# Replacements in a minibinder against Pedobacter MobC

The target is the plasmid mobilization relaxosome protein MobC from an unclassified Pedobacter.

Target sequence: MMKKKTNRTRIVGMRFTQDEFDKLNKQFKKTTCLKLSEYLRRLIFDKPVVTTYRNQSMDDFMAGMILLKAELNSIGNNFNQLVKKVNTYKDDRTISGLLAGYELDRRKLVRQVESIYSFIEKNAALW

Starting binder sequence: MKTKEEIIEEIEKYLKIRRRLLRILNTIPKDFDSPEEQFEEAARKVREILKELEELDEKLKKN

Folding the sequences together gives this model.
């Protein structure tokens, strides 16, 4: 069988406990490396390791960020419009009617902040 | 019995929070090289904002 032309002729043996190997193998399988030896060489020589999961997670993160930003912008526009209306109208009944919509948008902002925190925390755990 | 000025002041507090959130969200996607540190810092800032919002909501519910 013909040798590959990598010219790697030196072998270093290493032993791992089962827990160490399970952790190593789990981390390896998150990467785009096809072989464990390739992964280990990249770690040892400080070469970039690209994770398949990170690449997909970043695309999903960017899509989610666009949606969250759009929702924040929509709430901001509603609040800006509300400020203009409160400054314009003197009638207490009209202002009280506007406050019902304000209450809904305020609760939506709180829920969006909770969603943003969960979104960031989930993606930080994947890192 | 909230005055117009009080209502506007309240809304402006939420607008400040929204701007802070947008600033946090706009900084994260730029740095693939240090994502763990960026995510941890962003999570800390958002948690502080959640605490501010919960305090503000409690104040409004009592009024």
């Amino acid at each position: 069988m013909m040798k590959k032309k990598t010219n790697r002729t030196r072998i270093v043996g290493m032993r791992f406990t089962q827990d160490e190997f399970d952790k190593l193998n789990k981390q390896f399988k998150k990467t785009t490396c096809l072989k464990l030896s390739e992964y280990l060489r990249r770690l040892i020589f400080d070469k970039p390791v690209v994770t398949t999961y990170r690449n997909q997670s970043m695309d999903d993160f960017m899509a989610g960020m666009i949606l969250l930003k759009a929702e924040l912008n929509s709430i901001g526009n509603n609040f800006n419009q509300l400020v203009k209306k409160v400054n314009t109208y003197k009638d207490d009944r009209t202002i009280s009617g506007l406050l019902a919509g304000y209450e809904l948008d305020r609760r939506k902002l709180v829920r969006q902040v909770e969603s943003i925190y969960s979104f960031i925390e989930k993606n930080a755990a994947l890192w | 019995m909230k005055t117009k000025e009080e209502i506007i002041e309240e809304i402006e507090k939420y607008l400040k929070i929204r701007r802070r959130l947008l600033r946090i969200l706009n900084t994260i996607p730029k740095d693939f090289d240090s994502p763990e540190e960026q995510f941890e810092e962003a999570a800390r800032k958002v948690r502080e904002i959640l605490k501010e919002l919960e305090e503000l909501d409690e104040k409004l519910k009592k009024n």

All structures and binding effects described here are computed predictions, and none has been measured.

## I28V+F39K

I28V+F39K gives a large predicted loss against the starting design, our initial incumbent. Binder I28 lies against target F61 and I120, and binder F39 against target F61 and A124. The candidate cannot be placed confidently, so its contacts are unknown. Shortening one side chain and charging the other probably suits this hydrophobic patch poorly.

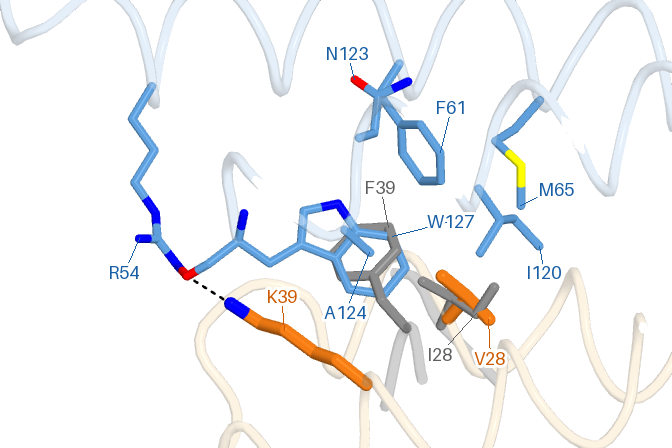
Binder I28V and F39K near target F61, I120 and A124, with old side chains gray, new ones orange and target residues blue. Dashes in these pictures mark polar contacts in a single prediction; the text goes by what most predictions agree on, which may be fewer bonds.

## I11L+F32Y

The I11L+F32Y candidate is inferior by the score. In the binder's first helix, L11 meets the same target residues as I11: F79, L82, V83 and Y102. In its loop, F32 rests on target M58, whereas the more polar Y32 only grazes it. Looser loop packing or leucine's different shape could be responsible, despite a new salt bridge from binder R47 to target E121.

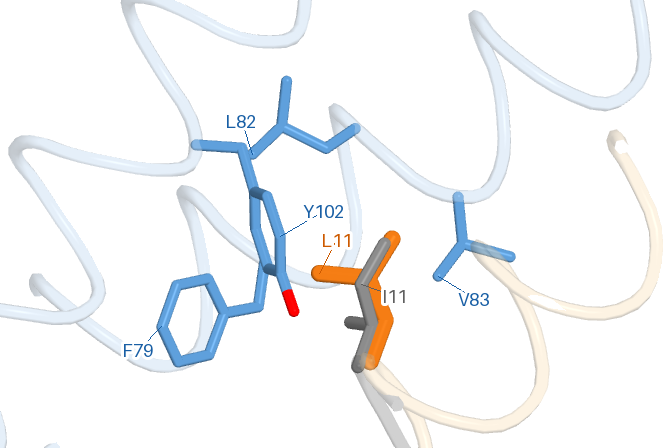
Binder I11L among target F79, L82, V83 and Y102.

## E10D+L25G+F39Y+R47A

Together, E10D+L25G+F39Y+R47A are predicted to be strongly deleterious. The incumbent's E10 hydrogen-bonds to target Y102, its L25 fits against target M65, K69 and I116, and its R47 leans on target Y117. No reliable complex emerges afterward. Glycine removes a packing side chain and tends to weaken helices, while binder Y39 brings a hydroxyl to a nonpolar patch; either could contribute.

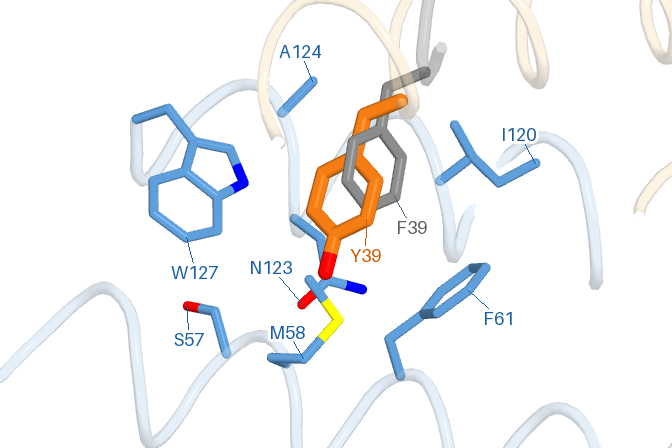
Binder F39Y with target F61, I120, A124 and W127.

## K4L+Y14W+A43W+V46Y

A large predicted loss follows K4L+Y14W+A43W+V46Y. Binder K4 hydrogen-bonds to the target backbone at V86 and Y89, which a leucine side chain cannot do. The other replacements add bulk where binder Y14 meets target F79, Y102, R106 and L109, and where binder A43 and V46 face target Y117. Crowding is plausible, though the candidate's placement is too uncertain to show it.

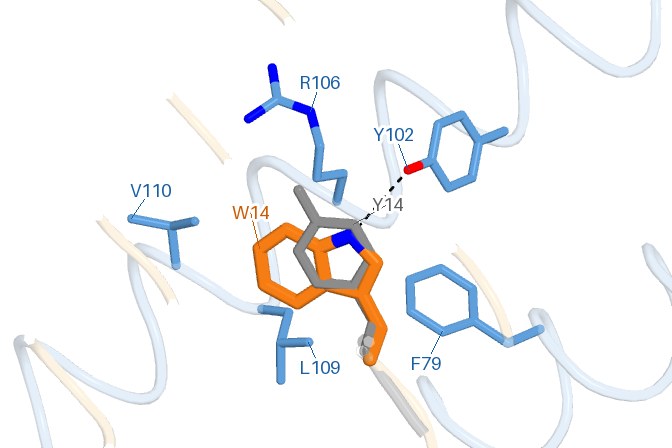
Binder Y14W beside target F79, Y102, R106 and L109.

## E10R+L25P

By the score, E10R+L25P is inferior to the incumbent. Binder R10 only brushes target Y102, where E10 makes a hydrogen bond. Binder P25 keeps target M65 but gives up leucine's contacts with K69 and I116, and neighboring binder N26 loses its hydrogen bond to target K69. Proline lacks a backbone NH and may distort this stretch of helix.

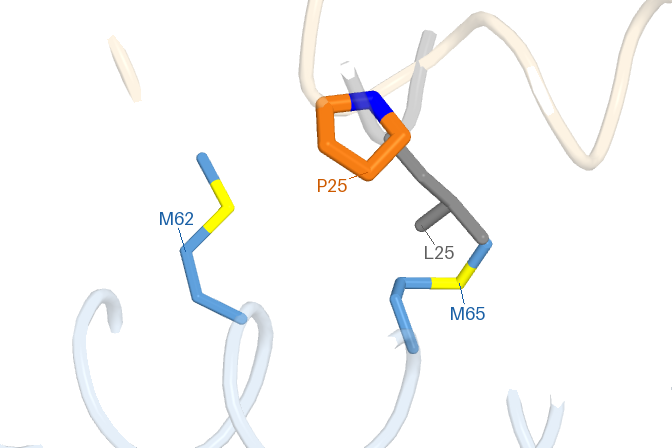
Binder L25P near target M62 and M65, with the old binder overlaid on the new pose.

## N26V+V46W

N26V+V46W is predicted to be highly deleterious, and its binding geometry is unresolved. Valine cannot reproduce the hydrogen bond from binder N26 to target K69. On the binder's second helix, V46 sits against target I116 and Y117, in a space that may be too small for tryptophan.

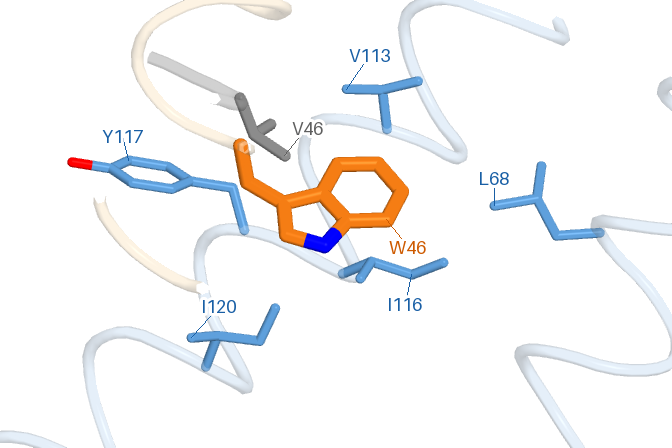
Binder V46W with target V113, I116, Y117 and I120.

## P35I+E36Y+R47V+L50F

The candidate carrying P35I+E36Y+R47V+L50F is far inferior by the score. In the incumbent, P35 and E36 touch target W127, R47 touches target Y117, and L50 lies across target V113, E114 and Y117. There is no trustworthy new arrangement to compare. The replacements add hydrophobic character, but their shapes may not fit these surfaces.

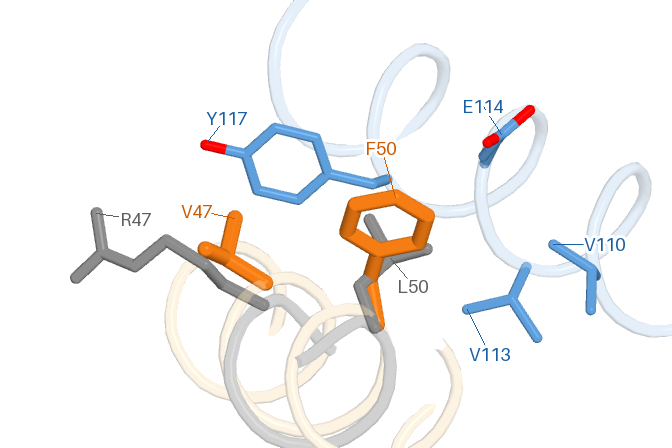
Binder L50F and R47V near target V113, E114 and Y117, with the candidate overlaid on the incumbent's pose.

## Y14K+S34P+E36K+K45E

Y14K+S34P+E36K+K45E gives a predicted gain and becomes the incumbent, with all four replacements carried forward. Binder K14 keeps tyrosine's packing against target F79 and L109 and adds a hydrogen bond to Y102. Lysine's hydrocarbon stem and polar tip seem suited to this mixed surface, although its charge sits near the similarly charged target R106.

In the binder's loop, P34 rests on target W127, where S34 has no lasting contact; proline rings often pack well against aromatics. Binder K36 gives up glutamate's contact with that tryptophan, and position 45 has no steady target contact either way. Elsewhere, binder L21, L53 and D57 gain packing against target I116, L109 and R106, respectively. No single replacement can be credited.

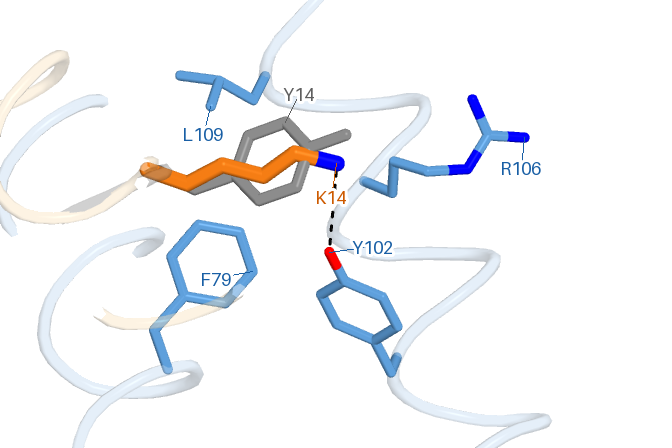
Binder Y14K beside target F79, Y102, R106 and L109.

## P29S+A43K

P29S+A43K is predicted to be beneficial, and both replacements join the incumbent. Binder P29 only skims target F61, whereas S29 contacts target M65 and hydrogen-bonds to K69. Adjacent binder I28 also picks up target M65.

Binder A43 scarcely reaches target Y117 and I120, but the longer K43 lies along both and reaches E121. That acidic neighbor may suit lysine, although no salt bridge is modelled. Either replacement, or both, could explain the gain, which comes despite binder F39 losing contact with target N123.

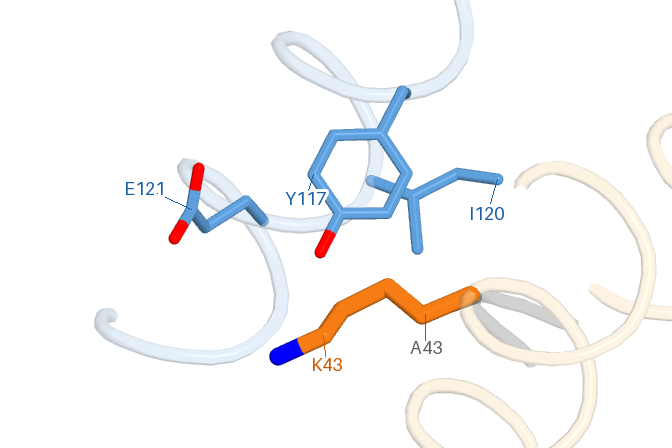
Binder A43K with target Y117, I120 and E121.

## K14I+R18S+F32V+I49M

Against the updated incumbent, K14I+R18S+F32V+I49M produces a large predicted loss. Isoleucine cannot supply binder K14's hydrogen bond to target Y102, and serine is probably too short to replace binder R18 across target L72, N73 and G76. Binder F32 and I49, which touch target M58 and V113 respectively, change too. Without a dependable complex, the cause stays open.

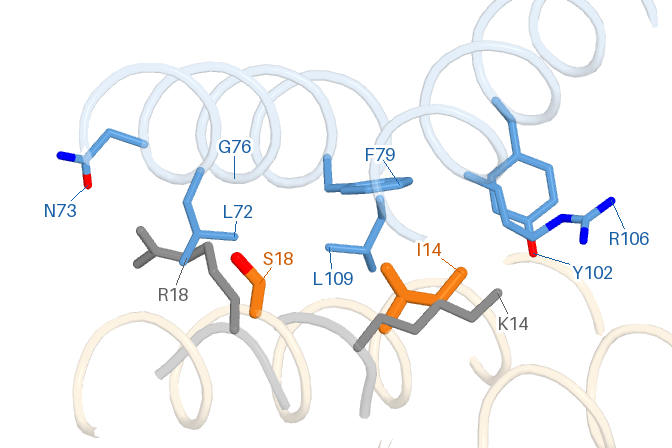
Binder K14I and R18S with target L72, N73, F79 and Y102.

## L15F+D33L+A42P+L60V

L15F+D33L+A42P+L60V is far inferior by the score. Binder F15 retains leucine's contacts with target G76, F79 and N80, and binder L33 gains target R54 and M58. However, binder P42 hardly reaches target I120, which A42 packs against, binder P34 leaves target W127, and binder V60 loses a faint contact with target R106. Proline within the second helix is a reasonable suspect.

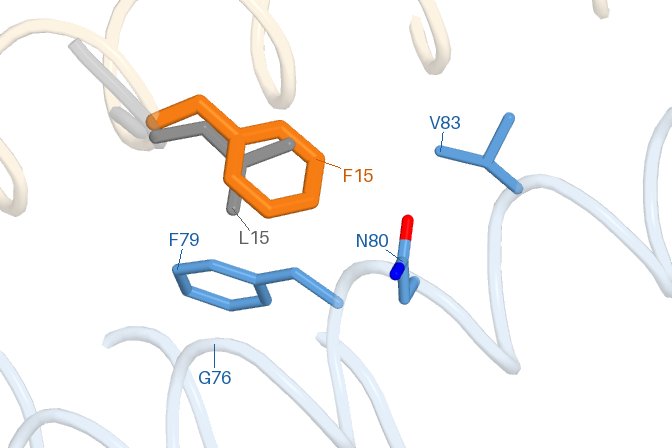
Binder L15F near target G76, F79, N80 and V83.

## I7K+I28Y+P34G+E40R

The prediction for I7K+I28Y+P34G+E40R is strongly deleterious. Binder K7 still touches target L99, and binder Y28 adds target F61 to M65 and I120. But binder G34 loses target W127, and binder R40 has no steady partner. Binder K4's hydrogen bond to the target Y89 backbone also disappears, as does binder A42's contact with target I120. A floppier loop or tyrosine's bulk may shift the fit.

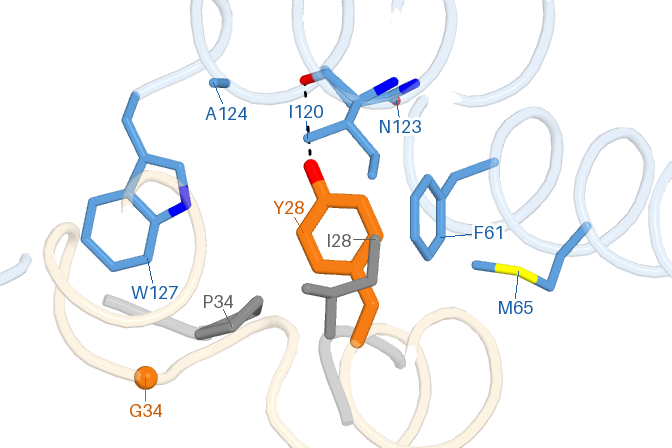
Binder I28Y and P34G with target F61, M65, I120 and W127.

## I7M+S29P+D33Y+K43W

With I7M+S29P+D33Y+K43W comes a large predicted loss, and no convincing placement. Restoring proline at binder position 29 removes the hydroxyl that bonds to target K69. Tryptophan may fit poorly where binder K43 runs along target Y117, I120 and E121. The effects at binder I7, on target L99, and binder D33, near target W127, cannot be separated from these.

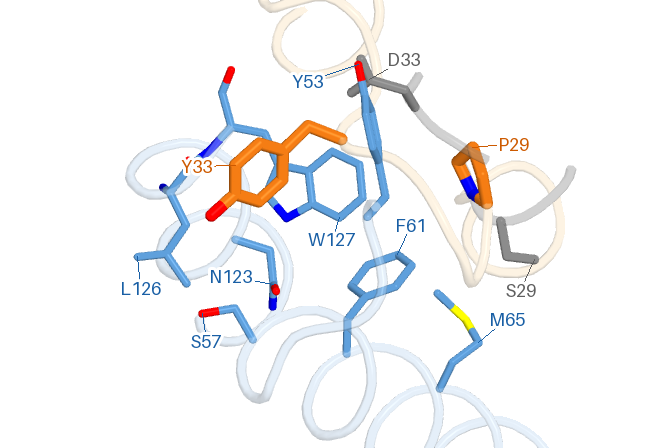
Binder D33Y and S29P near target F61, M65 and W127, with the candidate overlaid on the incumbent's pose.

## K43F+V46K

By the score, K43F+V46K is far inferior. Binder F43 keeps lysine's target neighbors. Binder K46 retains target Y117 and forms a backbone hydrogen bond with it, but loses valine's contact with target I116. Binder A42 and R47 also lose packing, and binder S29 no longer bonds to target K69. A long, charged residue in valine's compact hydrophobic site may unsettle its surroundings.

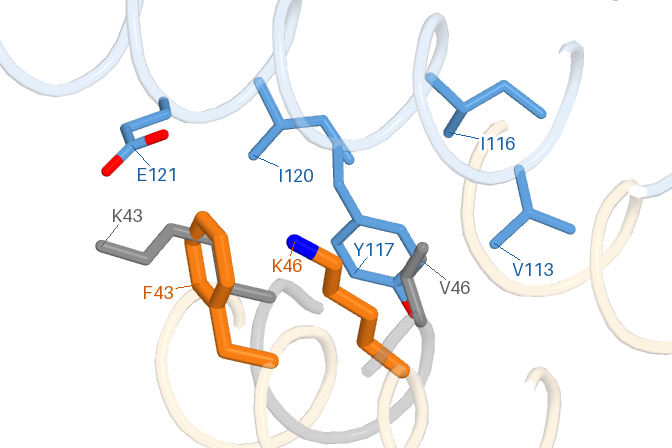
Binder K43F and V46K with target I116, Y117, I120 and E121.

## D33N+E40Q

D33N+E40Q is predicted to be neutral, so the incumbent stays. Binder N33 settles against target W127, which D33 only grazes, while binder Q40 is as marginal to target A124 as E40. Binder F39 gains target N123, and binder K43 loses target I120. These peripheral negative charges appear dispensable, at least as a pair.

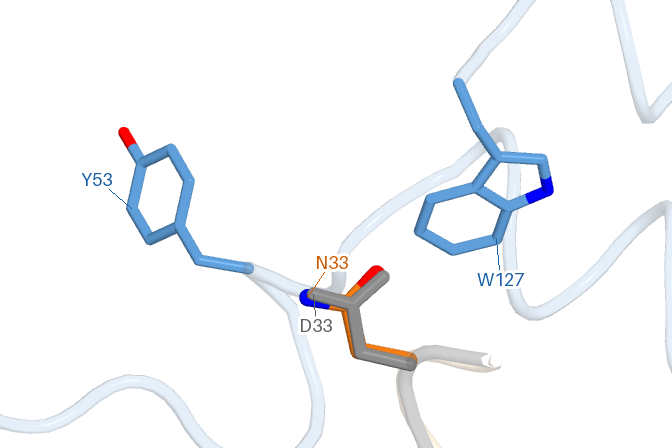
Binder D33N beside target Y53 and W127.

## N26K+F39R+L50I+D57E

N26K+F39R+L50I+D57E brings a large predicted loss, with no well-defined complex. The incumbent's F39 nestles among target F61, I120, A124 and W127, an unlikely home for arginine's charge. Binder K26 would put a positive group near target K69, asparagine's hydrogen-bond partner. The milder replacements affect binder L50, against target V113 and E114, and binder D57, salt-bridged to target R106.

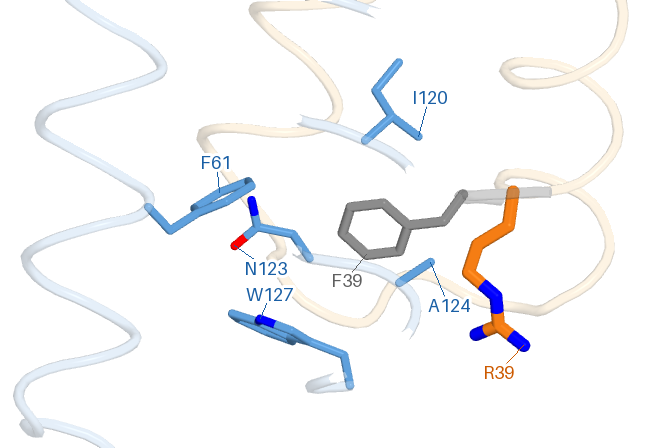
Binder F39R among target F61, I120, A124 and W127, with the candidate overlaid on the incumbent's pose.

## L15M+L53E

The pair L15M+L53E is predicted to be severely deleterious. Binder L53 covers target L109, V110 and V113, where burying glutamate should be costly. Methionine is a gentler change for binder L15, which faces target G76, F79 and N80. Chemistry points toward L53E, but it is not tested alone and the candidate's orientation is uncertain.

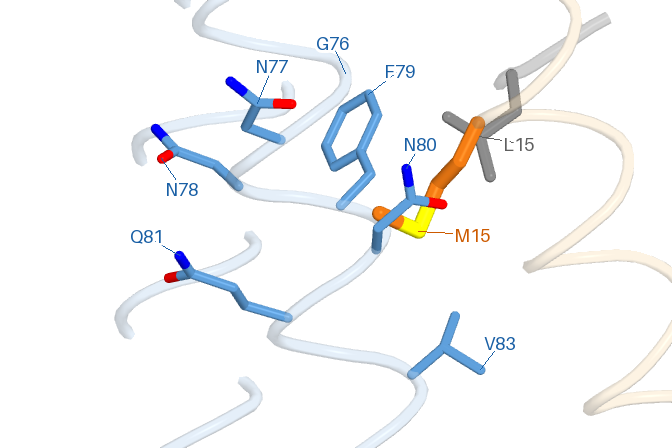
Binder L15M near target G76, F79 and N80, with the candidate overlaid on the incumbent's pose.

## S29I+F32A+F39R+D57E

S29I+F32A+F39R+D57E is far inferior to the incumbent by the score. Binder I29 trades serine's hydrogen bond for packing against target I66 and K69, and binder A32 touches target M62 instead of M58. Binder R39 bonds to the target W127 backbone but abandons F61, I120 and A124, while binder E57 preserves the salt bridge to target R106. Lost hydrophobic packing probably outweighs the new contacts.

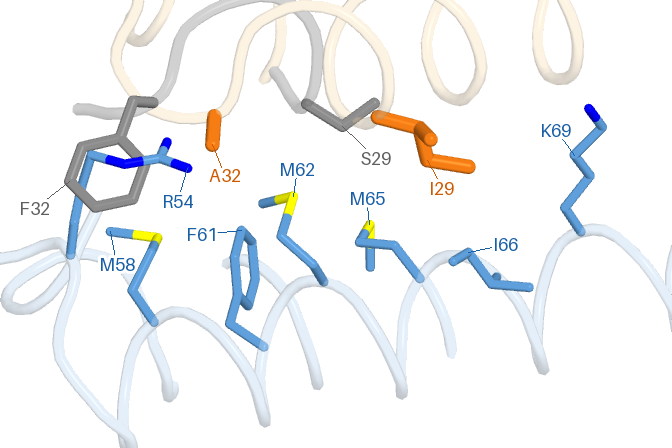
Binder S29I and F32A with target M58, M62, M65, I66 and K69.

## K4L+I11L

K4L+I11L yields a predicted loss. Binder L4 keeps target V86 and I95 and adds K90, but forfeits lysine's hydrogen bonds to the target backbone at V86 and Y89. Binder L11 again has the same neighbors as I11. The missing bonds are a plausible cause, although both candidates containing I11L are inferior, so its shape may also matter.

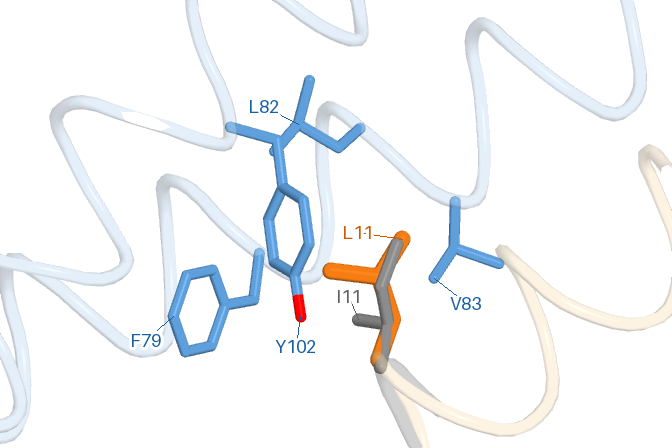
Binder I11L against target F79, L82, V83 and Y102.

## The resulting design and what the predictions favor

The overall best design carries Y14K+P29S+S34P+E36K+A43K+K45E. It is far superior to the start by the score, and its interface is predicted with confidence.

Final binder sequence: MKTKEEIIEEIEKKLKIRRRLLRILNTISKDFDPPKEQFEEAKREVREILKELEELDEKLKKN

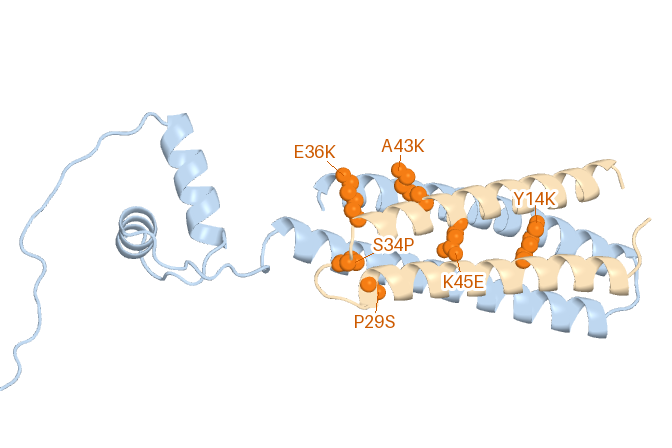
The whole final complex, with the target pale blue, the binder pale orange and side chains that differ from the start as orange spheres.

The predictions favor a hydrophobic face spanning both binder helices. Binder I11 and L15 cover the area around target F79, binder L21, L22, L25 and I28 follow the target from L72 to M65, and binder V46, L50 and L53 follow it from Y117 to L109. Phenylalanine appears to suit binder position 39, between target F61 and W127, and compact valine position 46.

Around that face, the favored polar residues have specific partners: binder K4 with the target backbone, R18 with target N73, N26 and S29 with target K69, and D57 with target R106. The predicted gains come with lysines at binder positions 14 and 43 that pack along the target, serine at 29, and a loop proline at 34 against target W127.

Because every candidate combines replacements, these individual preferences remain inferences. Taken together, the predictions argue against charge at binder positions 39, 46 and 53, large aromatics at 46, glycine or proline inside the helices, and giving up hydrogen bonds merely to add hydrophobic contact.